# Nanobody mutations at a site on a NusG-like domain

A loop tyrosine, paired with a proline, marked one edge of the binding site on the NusG-like N-terminal domain-containing protein from Flavobacteriaceae bacterium. Beside it lay leucine-rich helical surface and two aspartates. All structures, and all verdicts on binding, came from computation rather than experiment.

Target sequence: MNWYAVRTKTKKEILAKDYYSTLGVEAYVPTYTTKRAWSDRIKKIKVSAIPGYLFFKLKKIDFDLVNLNPYTTNVVRTSSGKPAVIPHNEIDCLKKYLSGSEEANETFLTVDDVVTIGSGPFCSERGVIEKFIQNRALVLLKSLNIKLIVSASNLKLQKTA

Starting nanobody: QVQLVESGGGSVQAGGSLRLSCAASGSTISTYYMAWFRQAPGKGREGVAVIASSPYYADAVKGRFTISQDNAKNTLYLQMNSLKPEDTAMYYCAALRKGSRAKDGKDGWYFDYWGQGTQVTVSS

Predicted starting complex, target first:
């Protein structure tokens, strides 16, 4: 069984996952919980940590599953043109990492910084900061050409030798 | 263009078997993604099985149901074994033309063509 990455329509990541669940296809959308004001209440909502992406687990890549899902568009490919395969430990690590509470960040990270994920299961993965969303960073993982939303407190500036 | 007619439903006791058929006309089913859906009383319609490059099954029916397709007979099948009372539902055959993508509809349907359904009732 391998994890593959799939692009989704804008803001349809969770719907795409739910559709695959109805077909018995294991899928994962990394999410974090945020709060939104709603009349006199604060409502908790889940937001995708990797906008426009979903992961699904298959014995062999099946492109027809992308066509069958109204919320998915295409399989993510490596620079060589092959479907990207995400190691299981990276998926498990992402799940574990995103289940934690957010901490205040005190880092001096900026856009275009080369960073590594400093702790947890994606330790040593390299990426480039593309933008900030409050205390979170959108990080491009170069090896997979995938963008992650990660707490800035879990990023370490990579210094070139 | 494709018309779908289900048959083979009926009443059976728990642990029994049924085989559903979906006869297609007006088009060759090999040009479509073919699937079975079901709808229990008071519930929404849910996927049961689909033929993509491989068959895929809802968790509730894995190991008990088998989807298959006979292109020469232009017919889709669902073999249902070890039936349970919770399998009681109207079963629908559905088709989506290959080369198109499933779309959001006002009714939430993702497939373009549907049969009328065949009732399956499983008594305990």
């Amino acid at each position: 069984m391998n994890w593959y990455a799939v692009r989704t329509k804008t803001k349809k990541e969770i719907l795409a996952k739910d559709y695959y669940s109805t077909l018995g296809v294991e899928a994962y959308v990394p999410t974090y919980t945020t709060k939104r004001a709603w009349s006199d209440r604060i409502k908790k909502i889940k937001v995708s940590a990797i906008p426009g992406y979903l992961f699904f687990k298959l014995k062999k890549i099946d492109f027809d599953l992308v066509n069958l899902n109204p919320y998915t568009t295409n399989v993510v490919r490596t620079s060589s043109g092959k479907p990207a395969v995400i190691p299981h430990n990276e998926i498990d690590c992402l799940k574990k990492y995103l289940s934690g509470s957010e901490e205040a960040n005190e880092t001096f990270l900026t856009v275009d910084d080369v960073v590594t994920i400093g702790s947890g299961p994606f330790c040593s993965e390299r990426g480039v900061i593309e933008k900030f969303i409050q205390n979170r960073a959108l990080v491009l993982l170069k090896s997979l050409n995938i963008k992650l939303i990660v707490s800035a407190s879990n990023l370490k500036l990579q210094k070139t030798a | 263009q494709v018309q779908l007619v289900e048959s083979g439903g009926g009443s059976v006791q728990a642990g029994g078997s049924l085989r559903l058929s979906c006869a297609a006309s007006g088009s060759t089913i090999s040009t479509y993604y073919m699937a079975w859906f079901r709808q229990a009383p008071g519930k929404g319609r849910e996927g049961v099985a689909v033929i993509a490059s491989s068959p895929y099954y809802a968790d509730a029916v894995k190991g008990r149901f088998t989807i298959s397709q006979d292109n020469a007979k232009n017919t889709l099948y669902l073999q249902m074994n070890s039936l349970k009372p919770e399998d009681t539902a109207m079963y629908y055959c559905a088709a989506l033309r290959k080369g198109s993508r499933a779309k959001d509809g006002k009714d939430g349907w993702y497939f373009d063509y549907w049969g009328q359904g065949t009732q399956v009732t499983v008594s305990s």

Residues are numbered sequentially along each chain, not by an antibody scheme. Every mutation was in the nanobody, and each mutant was made from and compared with the running best.

## CDR3 near target Y71 and L68

Y110H, in CDR3, was expected to enhance affinity and became the running best. The tyrosine had rested against target Y19, P70 and Y71 and hydrogen-bonded to Y71, whereas the smaller histidine held no persistent contact. Binder S53 gained packing against target D62. These contacts did not readily explain the improvement.

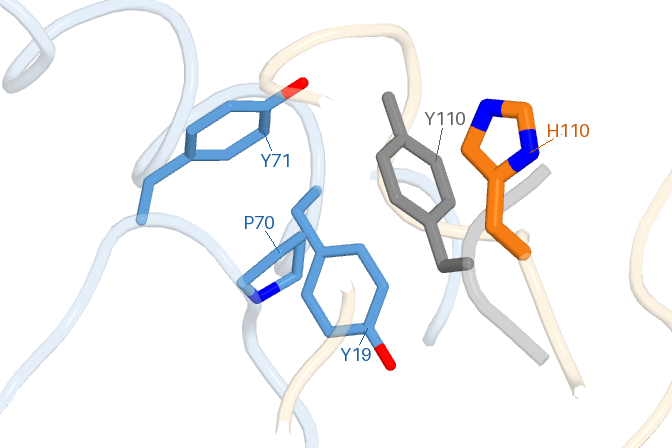
Y110H beside target Y19, P70 and Y71, with the old side chain in gray, the new one in orange and target residues in blue. Only one of the repeated predictions is pictured each time, with dashes for its possible hydrogen bonds; a bond that most other predictions lack is treated as absent in the text.

With F111I, also in CDR3, the modelled interface deteriorated sharply. The phenylalanine had lain against target L68, and the mutant could not be placed reliably on the target. A β-branched side chain may be a poor substitute for a flat ring here, despite being hydrophobic.

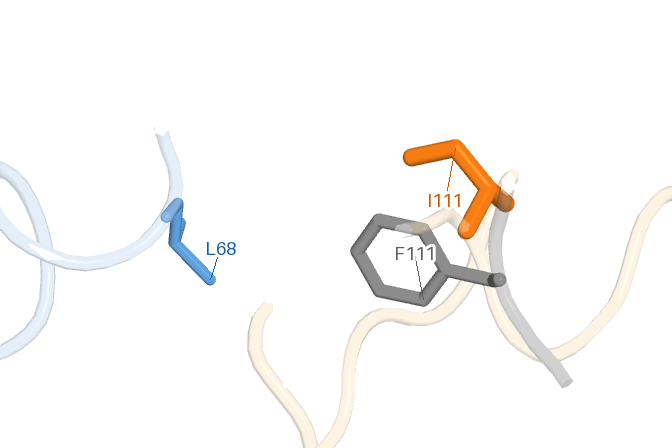
F111I beside target L68.

G108P left predicted affinity essentially unchanged and was not kept. This CDR3 glycine had no stable contact, and proline only grazed target Y19, P70 and Y71, apparently too lightly to matter.

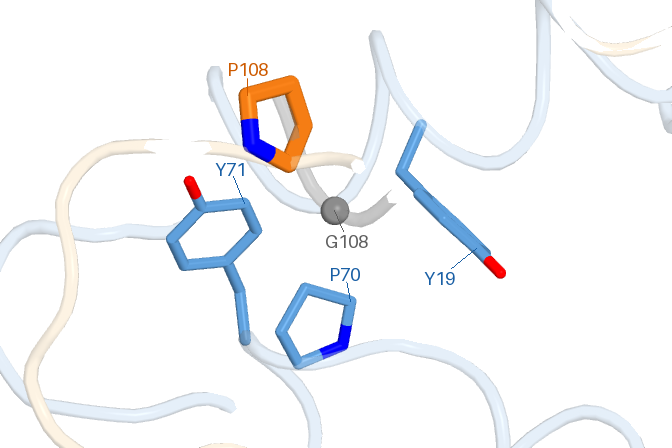
G108P near target Y19, P70 and Y71.

## CDR2 and the target aspartates

A52R was expected to reduce affinity greatly. The CDR2 alanine had sat against target D64, and arginine left the complex without a dependable pose. Although its charge complements aspartate, the long side chain probably lacked room.

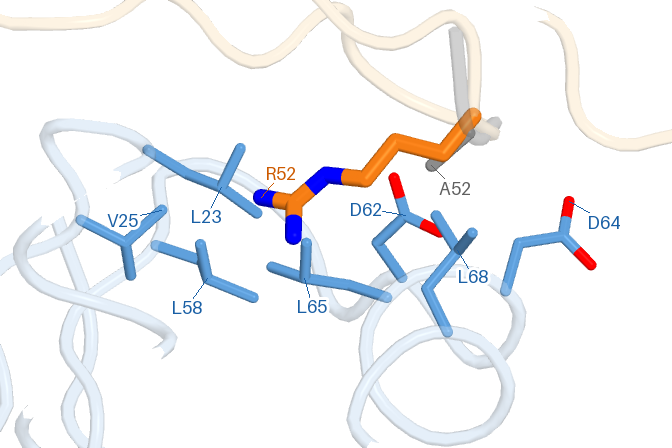
A52R, overlaid on the earlier pose, among target L23, D62, D64, L65 and L68.

The modelled interface also deteriorated severely when V50I, A52G and S53T in CDR2 were combined with F111L. Binder V50 had contacted target L23 and L68, A52 had met D64, S53 had hydrogen-bonded to D62 and D64, and F111 had covered L68. No credible binding mode remained. Even conservative changes may disturb such a close fit, though none could be blamed individually.

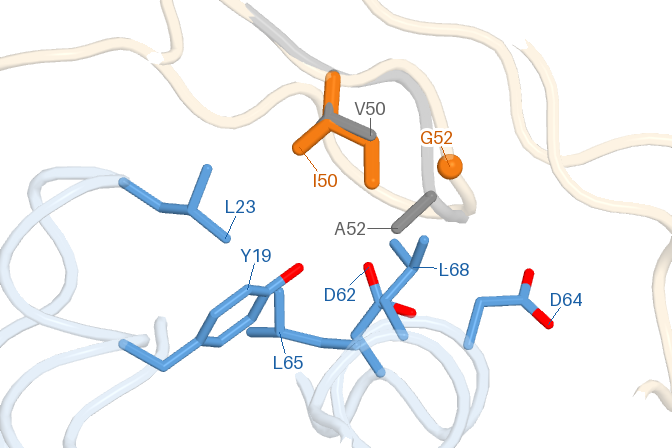
V50I and A52G, overlaid on the earlier pose, near target L23, D62, D64 and L68.

A large loss of affinity was predicted for S53N, Y57N and A58G in CDR2 together with G105D in CDR3. Besides the aspartate bonds of S53, these positions had supplied backbone hydrogen bonds from Y57 to target G24 and from G105 to target Y71, while A58 brushed target T22 and L23. The mutant's placement was uncertain. Asparagine may have been unable to reproduce the short reach of serine, but its effect was not isolated.

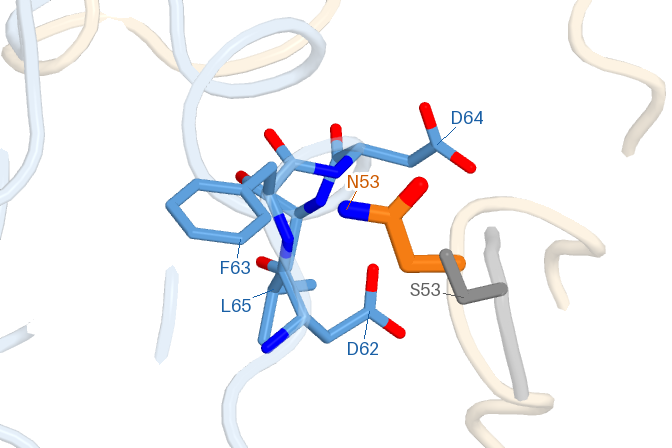
S53N, overlaid on the earlier pose, beside target D62, F63, D64 and L65.

## The rim around target Y19 and T22

G108L made no appreciable difference to the modelled interface and was set aside. Where glycine had made no lasting contact, leucine skimmed target Y19, T22 and P70. As with proline, the position seemed to accept bulk without profiting from a glancing touch.

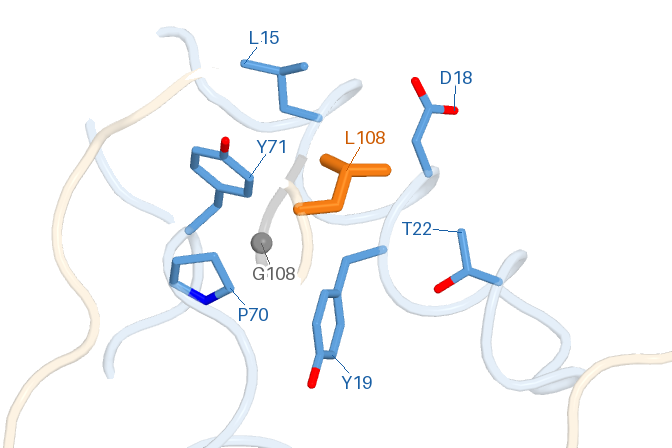
G108L near target Y19, T22, P70 and Y71.

The mutant carrying S54I in CDR2 and R101N, G108F and W109P in CDR3 was expected to enhance affinity, and it became the running best. F108 packed against target Y19 and formed a backbone hydrogen bond to Y71, both absent with glycine. P109 gave up the tryptophan's slight contact with target Y19 and T22, and I54 exchanged a backbone hydrogen bond to target D62 for a faint touch. Position 101, by then disengaged, stayed so.

Elsewhere, binder A52 gained contact with target L65, and binder K103 gained hydrogen bonds to target K9 and the V66 backbone. Packing was lost between binder K62 and target G24, and between binder A102 and target P70. Aromatic contact at 108 and a proline-stiffened loop were plausible contributors, but the four mutations shared the credit.

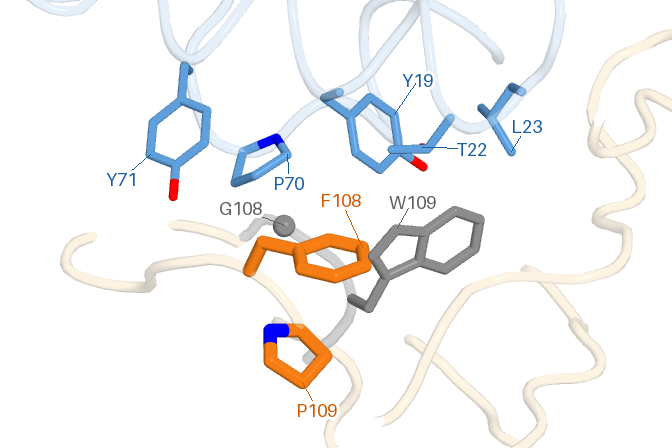
G108F and W109P near target Y19, T22, P70 and Y71.

Predicted affinity held steady with D59H, which was not carried forward. This CDR2 position traded a marginal contact with target G24 for one with T22, suggesting that it was peripheral.

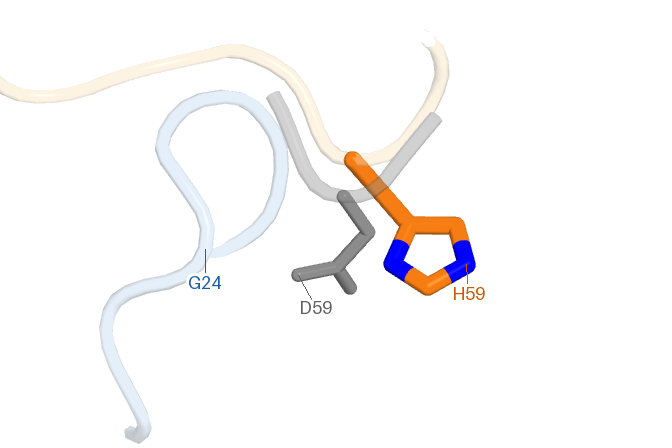
D59H near target G24.

## The target segment from D62 to T72

Combining I51W and Y56G in CDR2 with K103Q and D107Q in CDR3 made the modelled interface deteriorate drastically. Binder I51 had only brushed target L68, but Y56 had lain against target V25, L58, D62 and L65 and hydrogen-bonded to D62. Binder K103 had bonded to the backbone of target V66, N67, N69 and T72, and D107 to target Y71. No trustworthy pose emerged. Losing both the aromatic ring and the lysine's charged tip plausibly weakened separate anchors.

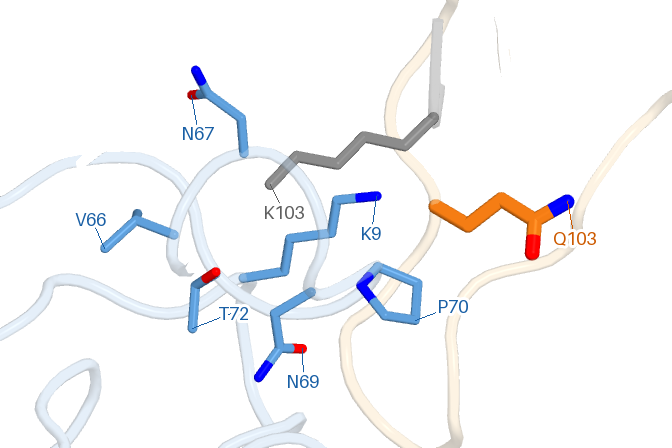
K103Q, overlaid on the earlier pose, beside target K9, V66, N67, N69, P70 and T72.

I54S, A102G, F108G and H110Y together were expected to reduce affinity substantially. Position 54 still only grazed target D62, and G102 newly brushed target K9. Glycine at 108 lost the Y19 packing and the Y71 hydrogen bond. In the running best, H110 now contacted target Y19 and P70 and bonded to the L68 backbone, but tyrosine kept only P70.

Binder K103 and D107 lost their bonds to target N67 and Y71, respectively. New contacts from binder L96 to target L68 and from the K106 backbone to target Y71 evidently did not compensate.

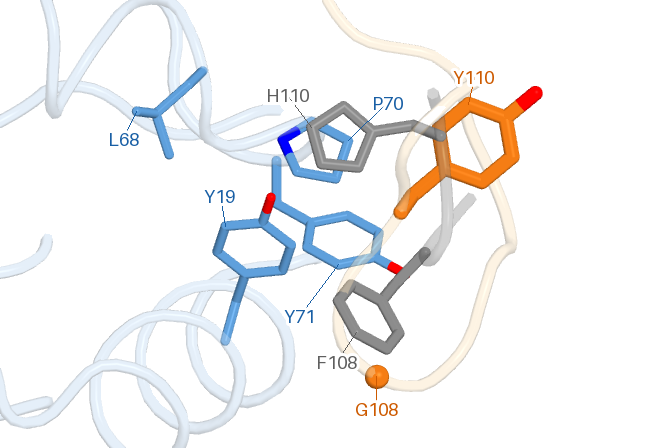
H110Y and F108G near target Y19, L68, P70 and Y71.

For Y33K, in CDR1, the expected reduction in affinity was large. The tyrosine had hydrogen-bonded to target D64 and N67 while packing against both and L68. The lysine mutant found no convincing orientation, suggesting that a charge complementary to D64 could not replace the ring and hydroxyl.

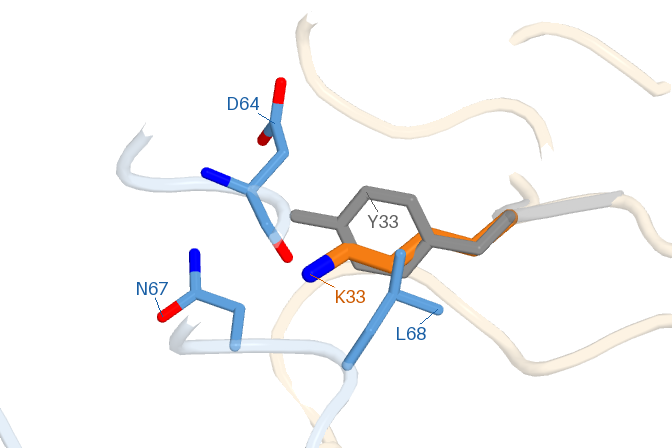
Y33K, overlaid on the earlier pose, beside target D64, N67 and L68.

## CDR3 along the target P70 loop

The modelled interface deteriorated markedly with the CDR3 mutations L96Y, K103L, G105Y and F108M, and no reliable complex was obtained. Binder L96 and G105 had lightly touched target L68 and K9, respectively, and F108 had engaged target Y19 and Y71. Leucine cannot donate the side-chain hydrogen bonds that K103 had made to the target backbone. That loss or crowding by the new tyrosines could have been responsible.

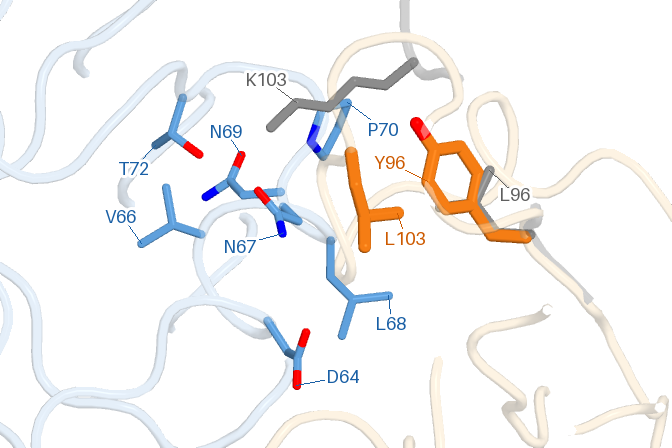
K103L and L96Y, overlaid on the earlier pose, near target V66, N67, L68, N69, P70 and T72.

H110Y alone was expected to reduce affinity considerably. Tyrosine retained contact with target Y19 but lost the histidine's P70 packing and its bond to the L68 backbone. Binder D107 and F108 also lost their hydrogen bonds to target Y71, although binder L96 gained packing against L68. The larger ring probably displaced the neighbouring loop. This reversion could by itself account for the loss in the earlier mutant that contained it.

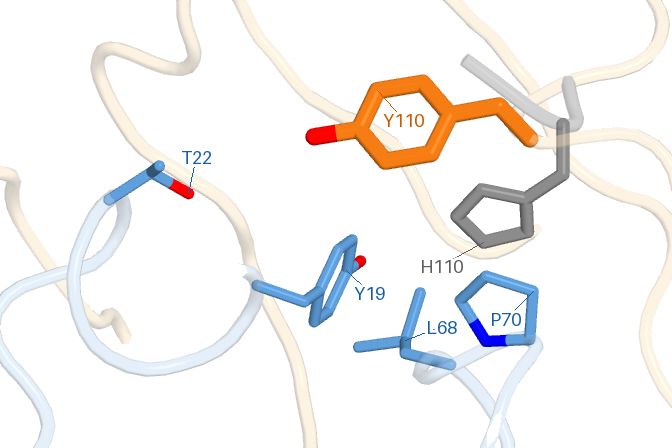
H110Y beside target Y19, T22, L68 and P70.

G105I brought a steep deterioration of the modelled interface. The glycine had made only fleeting contact with target K9, yet isoleucine left the pose unresolved. Contacts did not explain this, but the loop may need glycine's small size or backbone freedom, consistent with the combinations containing G105D and G105Y.

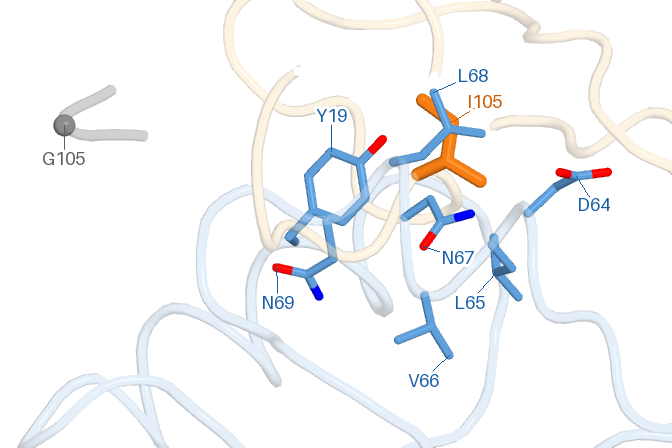
G105I, overlaid on the earlier pose, near target V66, N67, L68 and N69.

Y57W and A58P in CDR2, with D107E and F111Y in CDR3, were expected to reduce affinity heavily. Binder Y57 and A58 had skimmed the target between T22 and G24, F111 had brushed target L68, and D107 had packed and hydrogen-bonded against target Y71. The mutant could not be positioned with confidence. Glutamate's extra length or backbone strain from proline may have contributed, but neither was tested alone.

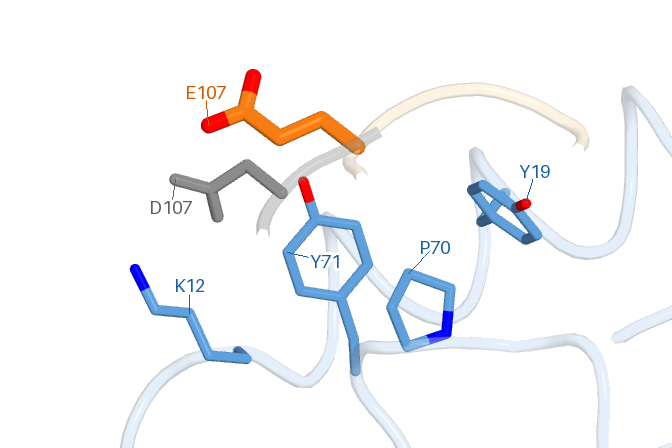
D107E near target K12, Y19, P70 and Y71.

## The complete interface

The best design overall carried S54I, R101N, G108F, W109P and Y110H. Its interface was modelled with confidence, and its predicted affinity was far higher than that of the starting nanobody.

Final nanobody: QVQLVESGGGSVQAGGSLRLSCAASGSTISTYYMAWFRQAPGKGREGVAVIASIPYYADAVKGRFTISQDNAKNTLYLQMNSLKPEDTAMYYCAALRKGSNAKDGKDFPHFDYWGQGTQVTVSS

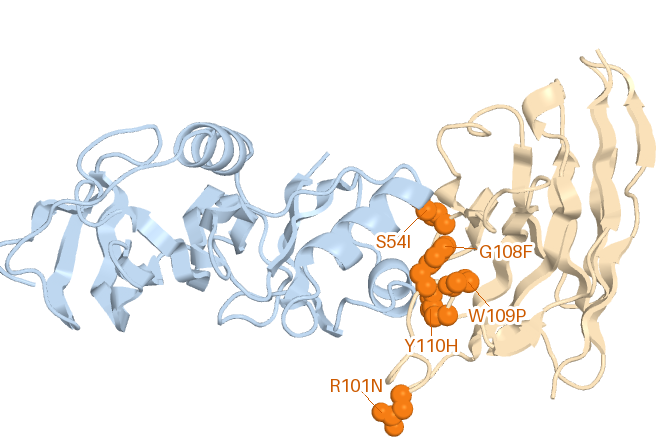
The final complex, with the target in pale blue, the binder in pale orange and side chains that differ from the start as orange spheres.

Around target D62, D64 and the nearby leucines, the predictions favored tyrosines at binder positions 33 and 56, which combined packing with hydrogen bonding. Between them, they favored compact residues: V50 against target L23 and L68, A52 against D64 and L65, and S53 bonding to both aspartates. Framework K62 added a bond to the target G24 backbone.

In CDR3, the favored arrangement was lysine at 103 for the backbone of the target V66–T72 segment, aspartate at 107 for Y71, phenylalanine at 108 for Y19, and histidine at 110 for Y19, P70 and the L68 backbone. Support for K103, D107, F108 and the CDR2 residues V50, S53 and Y56 came from contacts and combined mutations, so it was less direct.

The predictions argued against long cationic side chains at 33 and 52, isoleucine in place of G105 or F111, and tyrosine at 110. Mutations that added only glancing contact, at 59 or 108, offered no expected gain.